The binder covers a patch of strands and adjoining loops on large ribosomal subunit protein eL33 from the TACK group, where isoleucines and a proline lie among polar and charged side chains. All structures and binding effects here are model predictions, so experiments might show something different.

Target sequence: MSITVLKGSTGIIINYRRAKHDQKTNEILIKFPGINSEKTAAKLIGKKIIWESPKGKRIKGKIVATHGKKGTLRARMEKGIPGEAIGGQVILY

The starting design, an 84-residue minibinder: HIKEVIKLFRKKQRPVSNFLLNYARKADPETYRDLIEFFKEVMRGAVRYKVRKYGLRGEDKKRLERVAEEGTEEFEREILALAQ

Predicted structure:
Amino acid sequence: MSITVLKGSTGIIINYRRAKHDQKTNEILIKFPGINSEKTAAKLIGKKIIWESPKGKRIKGKIVATHGKKGTLRARMEKGIPGEAIGGQVILY
Amino acid sequence: HIKEVIKLFRKKQRPVSNFLLNYARKADPETYRDLIEFFKEVMRGAVRYKVRKYGLRGEDKKRLERVAEEGTEEFEREILALAQ
Repeated sequence: MSITVLKGSTGIIINYRRAKHDQKTNEILIKFPGINSEKTAAKLIGKKIIWESPKGKRIKGKIVATHGKKGTLRARMEKGIPGEAIGGQVILY
Repeated sequence: HIKEVIKLFRKKQRPVSNFLLNYARKADPETYRDLIEFFKEVMRGAVRYKVRKYGLRGEDKKRLERVAEEGTEEFEREILALAQ
């Protein structure tokens, strides 16, 4: 049982959640290594994450739902994140 | 234009590769296929974003997609080497 995701763990922002013209840049998809199923991912719903820009800007958010069956998670950030954050890290708080 | 976009893309690609390789050193090798798929998902999102942001089409789009594919192939080689 070594797939527990602890505080301080790092995930990766995969994409914005929506691809339509009215994108809400505060809704993102994230994935943590070792979290590969919807059931396991669901355990992270409600947990807090933070993204930090290269300039030190910090944006907090919360994991709100699973996305798909392979462990991807949907998060809602308190502010929109810039596109440069895609592929960047979020930290479980 | 495309050369700059590729440079920025590679700059993002290396930290993701390093992060996942570092995780893999502590993980059961049975998870490596999942980590390769993880890397592919990140690359797809990054390509989609760059294509949309910079209006990449035709040869420029194909070139960025190939850079992502090459990075994935390199990651696959690196992670599988950890199993030896």

From the binder's first helix, F19 rests on target T10, I12 and P33, Y23 lies against P33, and K12 reaches the loop around target E84. The second helix contributes D34, L35, F38, E41, V42 and Y49. Each design below adds one mutation to the best design so far, called the parent.

What is the verdict on F to Q at position 38? Strongly detrimental to predicted binding. In the parent, this second-helix ring lies against target I12, K31, F32 and P33. Glutamine keeps K31 and P33 and hydrogen-bonds to target N36, but lets go of I12 and F32. Binder E41 gains a salt bridge to target K31, while binder V42 leaves target I14. The new polar links apparently cannot replace the hydrophobic packing.

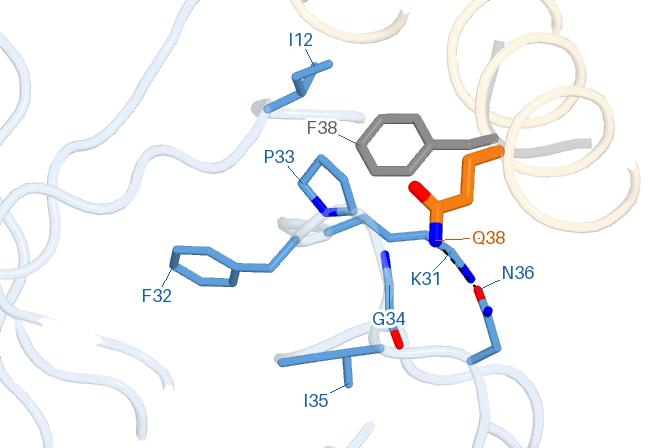
F to Q at position 38, with the old side chain in gray, the new one in orange, and target residues including I12, K31, F32, P33 and N36 in blue. In every panel, a dashed line is a polar contact in that particular model; a bond that most other predictions lack is treated as absent in the text.

Is the design with K to S at position 12 worse at binding than the parent? Yes, it is predicted to be far worse. The first-helix lysine leans on target E84 and hydrogen-bonds to the backbone of E84 and I86. With serine, the binder cannot be placed reliably, probably because so short a side chain cannot reach that loop.

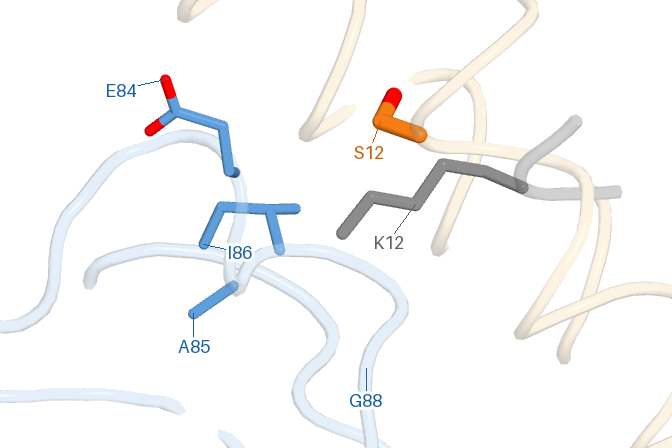
K to S at position 12, beside target E84, A85, I86 and G88.

Imagine a design that differs from the parent only by E to Y at position 41. How would its affinity compare? Its predicted affinity is much lower. Both side chains rest against target K31 from the second helix, so the contacts alone do not explain the drop. Losing a negative charge beside that lysine is a plausible cause.

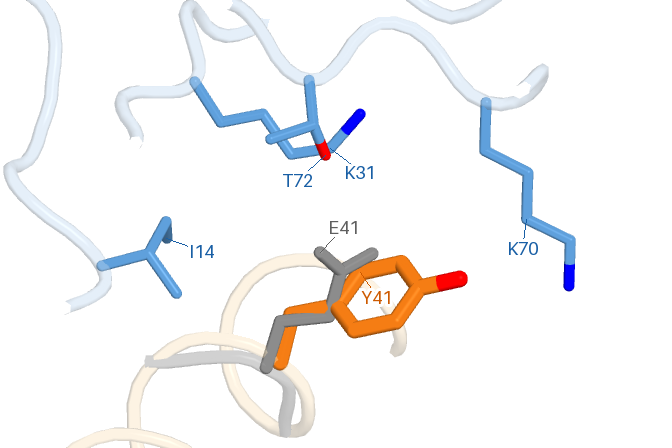
E to Y at position 41, with target I14, K31, K70 and T72.

How does G to T at position 45 stack up against the parent? Far behind it in computed binding. This second-helix glycine only grazes target I14, N15 and I86, and the threonine design settles into no dependable arrangement on the target. A side chain that branches so near the backbone may fit this gap poorly.

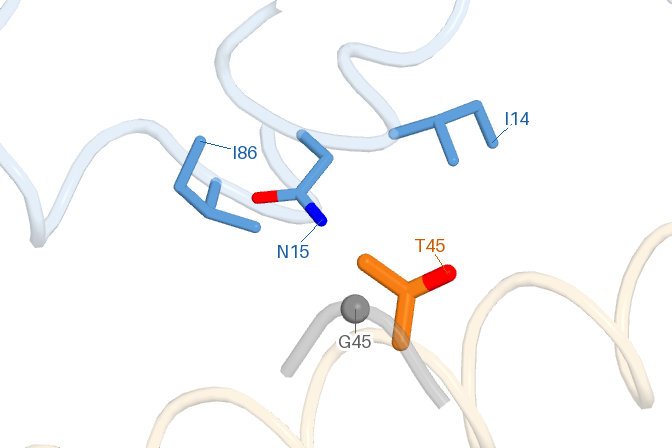
G to T at position 45, facing target I14, N15 and I86.

Is binding gained or reduced with G to S at position 45? Sharply reduced, in the prediction. Serine meets target I14, and binder L20 picks up target P33, gains that leave the loss unexplained. One possibility is that the short side chain brings a hydroxyl into the interface without a hydrogen-bond partner, as threonine might too.

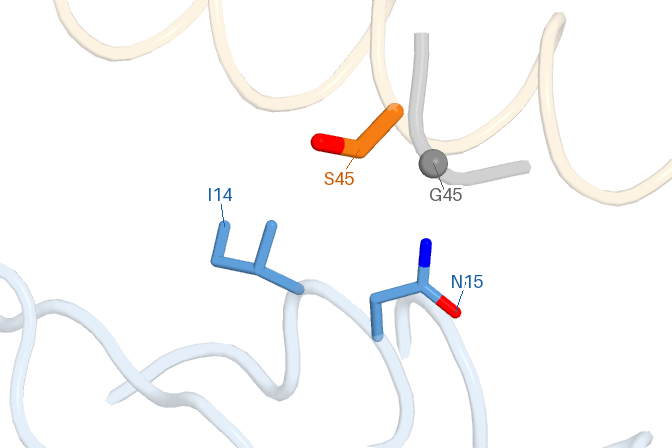
G to S at position 45, near target I14 and N15.

Is the binder improved by Y to R at position 23? It appears not; predicted binding worsens greatly. The first-helix tyrosine lies against target P33, whereas the arginine design has no trustworthy bound structure. Aromatic rings pair well with proline, and a flexible, charged chain is probably a poor substitute.

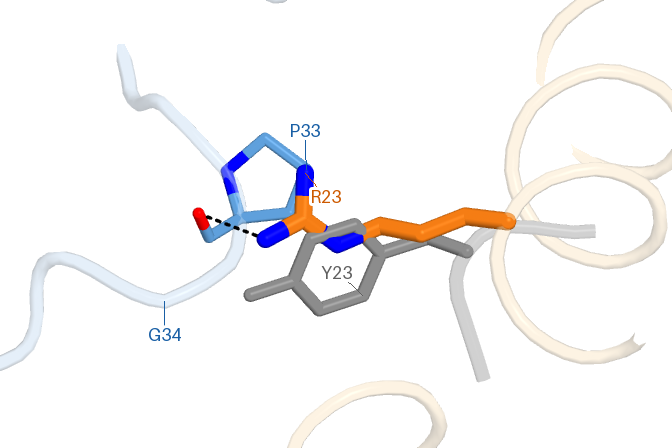
Y to R at position 23, beside target P33 and G34.

What is the verdict on T to E at position 31? Beneficial to predicted binding, so this design becomes the parent. The second-helix threonine has no lasting contact with the target, and glutamate only brushes target G34. Binder E41 also loosens its contact with target K31. These small shifts do not explain the gain, though glutamate generally suits a helix better than threonine does.

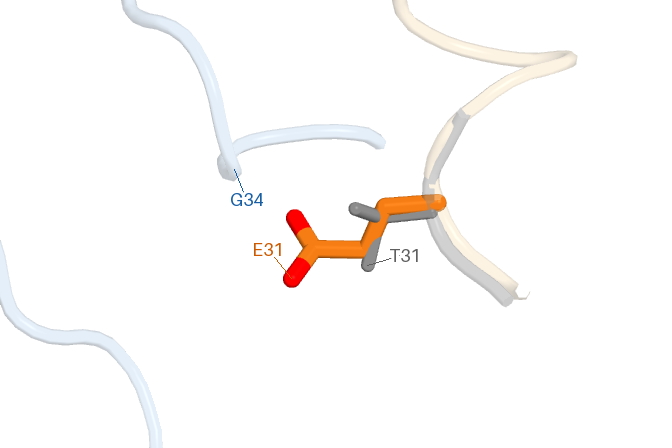
T to E at position 31, with target G34.

Does Y to F at position 23 make binding worse than in the new parent? Yes, it is predicted to be worse. Phenylalanine still covers target P33 and adds G34, but binder Y49 comes away from target I86. Since only a hydroxyl is removed, that group may help seat the binder, although it shows no hydrogen bond to the target.

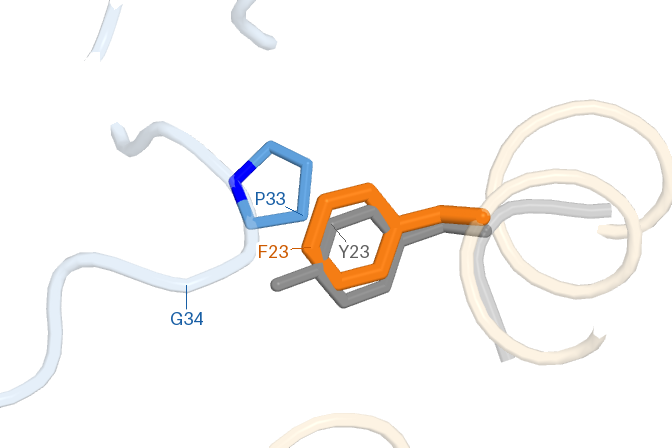
Y to F at position 23, next to target P33 and G34.

Suppose the only change to the parent is F to L at position 38. How would affinity compare? It is expected to be roughly unchanged, and the parent stays. Leucine holds on to target I12, K31 and P33 but loses F32. Elsewhere, binder V16 meets target I12, binder F19 meets target Q89, and binder E41 forms a salt bridge with target K31. Hydrophobic bulk seems to matter more here than an aromatic ring.

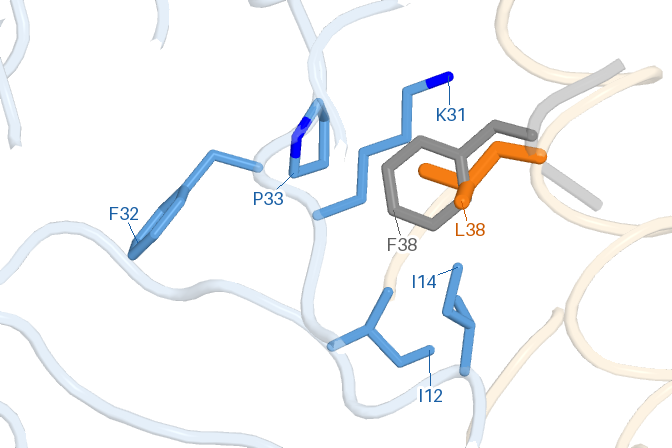
F to L at position 38, among target I12, I14, K31, F32 and P33.

How does F to Q at position 38 stack up against a parent that carries E31? Far behind it in predicted binding. Phenylalanine spans target I12, K31, F32 and P33, while the glutamine design yields no convincing complex. Leucine is of similar size to glutamine and is tolerated, which points to polarity as the problem.

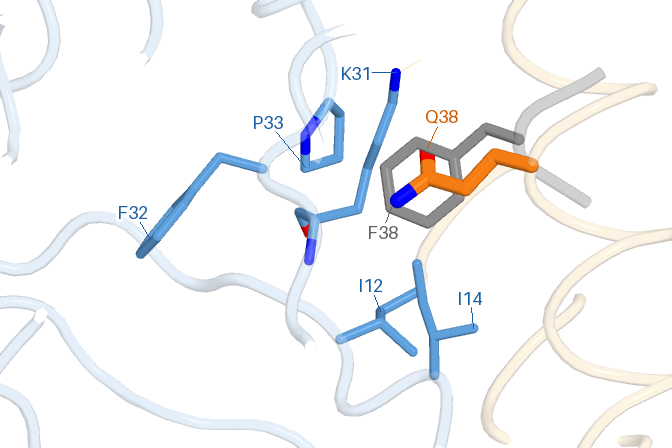
F to Q at position 38, with target I12, I14, K31, F32 and P33.

Is binding gained or reduced with E to F at position 41? Greatly reduced, as modelled. In this parent the glutamate makes only glancing contact with target I14, K31 and T72, yet phenylalanine leaves the binder's placement uncertain. As with tyrosine, a bulky neutral ring may be a poor exchange for an acid near the target's lysine.

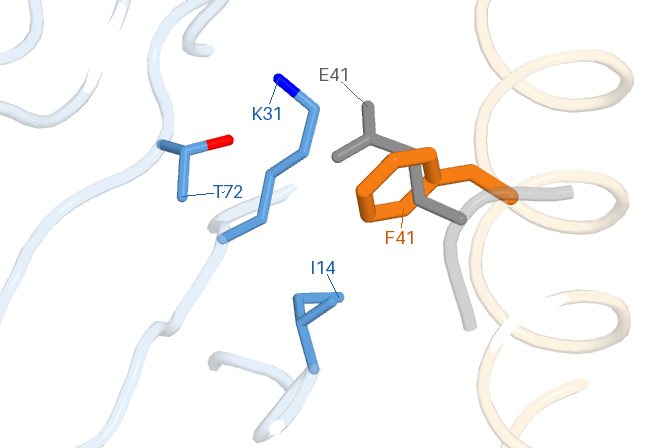
E to F at position 41, near target I14, K31 and T72.

Is the binder improved by E to K at position 41? It appears not; computed binding falls steeply. The glutamate's light contacts with target I14, K31 and T72 give way to a complex that cannot be predicted with confidence. Lysine may repel target K31, and all three replacements share the loss of a negative charge.

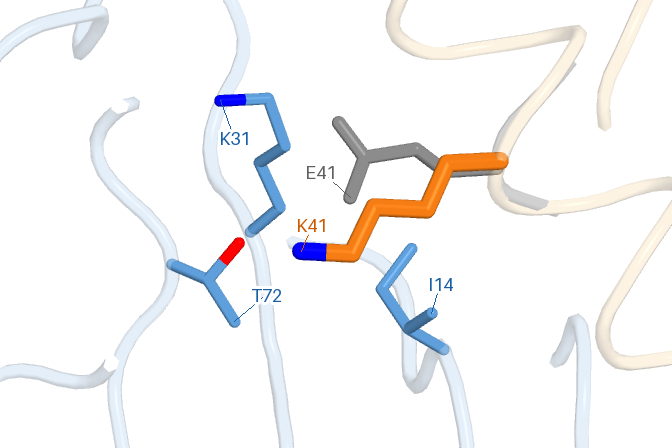
E to K at position 41, laid onto the parent's pose, with target I14, K31 and T72.

What is the verdict on G to N at position 45? Strongly beneficial to predicted binding, and N45 joins E31 in the parent. Where glycine only skims the surface, asparagine hydrogen-bonds to the backbone of target I14 and nestles against N15 and I86. Binder Y49 trades target G83 for Y16, and binder K50 gains a salt bridge to target E84. The amide seems to have the reach and geometry to pair with the strand's backbone, which serine and threonine presumably lack.

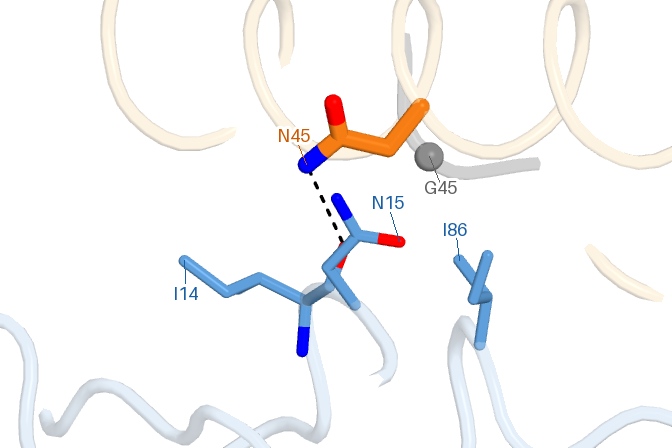
G to N at position 45, facing target I14, N15 and I86.

Is the design with T to N at position 72 worse at binding than this parent? No, it is predicted to be about equivalent, and the mutation is not kept. This position lies on the binder's third helix, where neither side chain steadily engages the target. Binder L35 gains contact with target P33 and binder V42 with target I12, while binder E41 leaves target I14, with little apparent net effect.

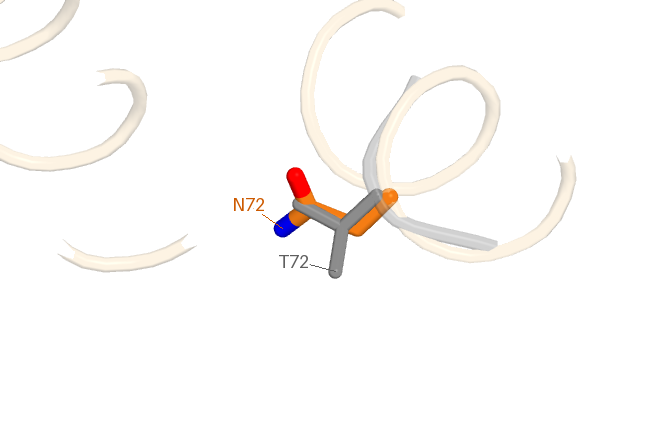
T to N at binder position 72, with no target residue close enough to be drawn.

Picture the parent with only Y to L at position 23. How would its affinity compare? The computed affinity is lower. Leucine still sits on target P33. Binder A27 and E31 now touch target I3, with E31 hydrogen-bonding to its backbone, but binder D34 and V42 lose their packing against target N36 and I14, respectively. Taken with the phenylalanine result, this suggests that simply covering the proline does not reproduce tyrosine's fit.

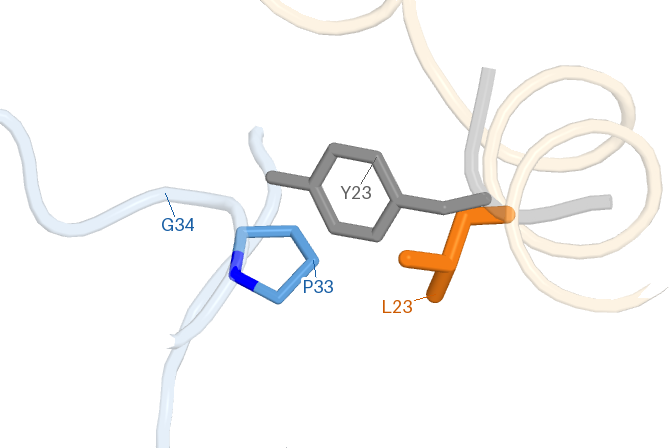
Y to L at position 23, beside target P33 and G34.

Where does F to Q at position 38 stand against a parent with both E31 and N45? Far behind it in predicted binding. Glutamine retains target K31 but gives up I12, F32 and P33. Binder V16 gains target I12, and binder F19 gains target G11 and Q89. Binder Y49, however, leaves target Y16, and the salt bridge from binder K50 to target E84 breaks. The need for a hydrophobic side chain here seems to persist despite the adopted mutations.

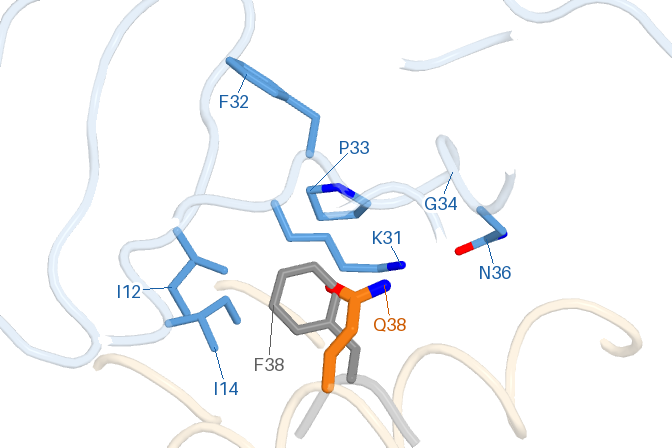
F to Q at position 38, with target residues including I12, K31, F32, P33 and N36.

Is binding gained or reduced with D to T at position 28? Neither; predicted binding is about the same, and the parent is retained. This residue sits in a binder loop, and neither aspartate nor threonine keeps up a contact with the target, which probably explains why removing the charge matters so little.

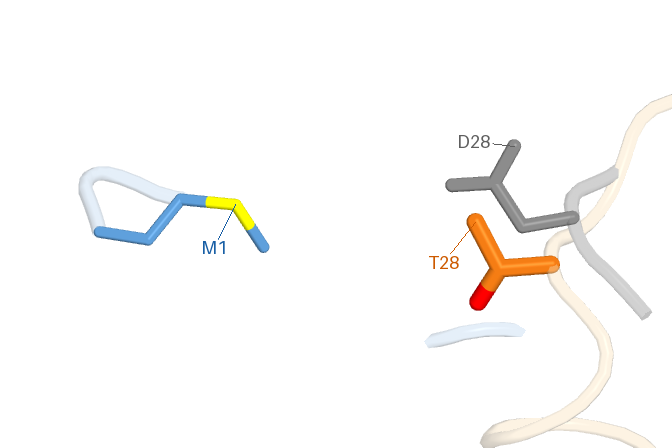
D to T at position 28, with target M1.

Which design comes out best overall? It carries T to E at position 31 and G to N at position 45. It is predicted to bind far better than the starting design, and its interface is modelled with confidence.

Its sequence: HIKEVIKLFRKKQRPVSNFLLNYARKADPEEYRDLIEFFKEVMRNAVRYKVRKYGLRGEDKKRLERVAEEGTEEFEREILALAQ

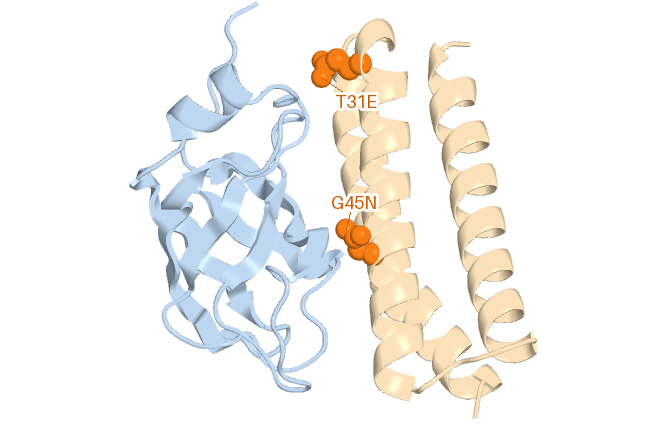
The whole final complex, with the target in pale blue, the binder in pale orange, and the mutated side chains E31 and N45 as orange spheres.

What does this target want from a binder? The predictions favor hydrophobic cover over target I12 and P33, supplied by binder F19 and F38, with V42 on target I14. Leucine serves about as well at position 38, whereas glutamine is costly in every parent tried. At position 23, against target P33, they prefer tyrosine to phenylalanine or leucine, and especially to arginine.

Around that patch, they favor polar side chains that can reach the target's backbone: lysine at position 12 for target E84, and asparagine at position 45 for target I14. Serine is to be avoided at both, as is threonine at 45. Glutamate is preferred at position 41, near target K31, over aromatic or positive replacements, and at position 31 over threonine, for reasons the contacts leave open.

The final interface also pairs binder D34 with target N36, V16 with G87, K50 with E84 and R52 with the backbone of H21, while binder Y49 lies on target Y16, E84 and I86. None of these binder residues is mutated here, so how much each adds to predicted binding remains unknown.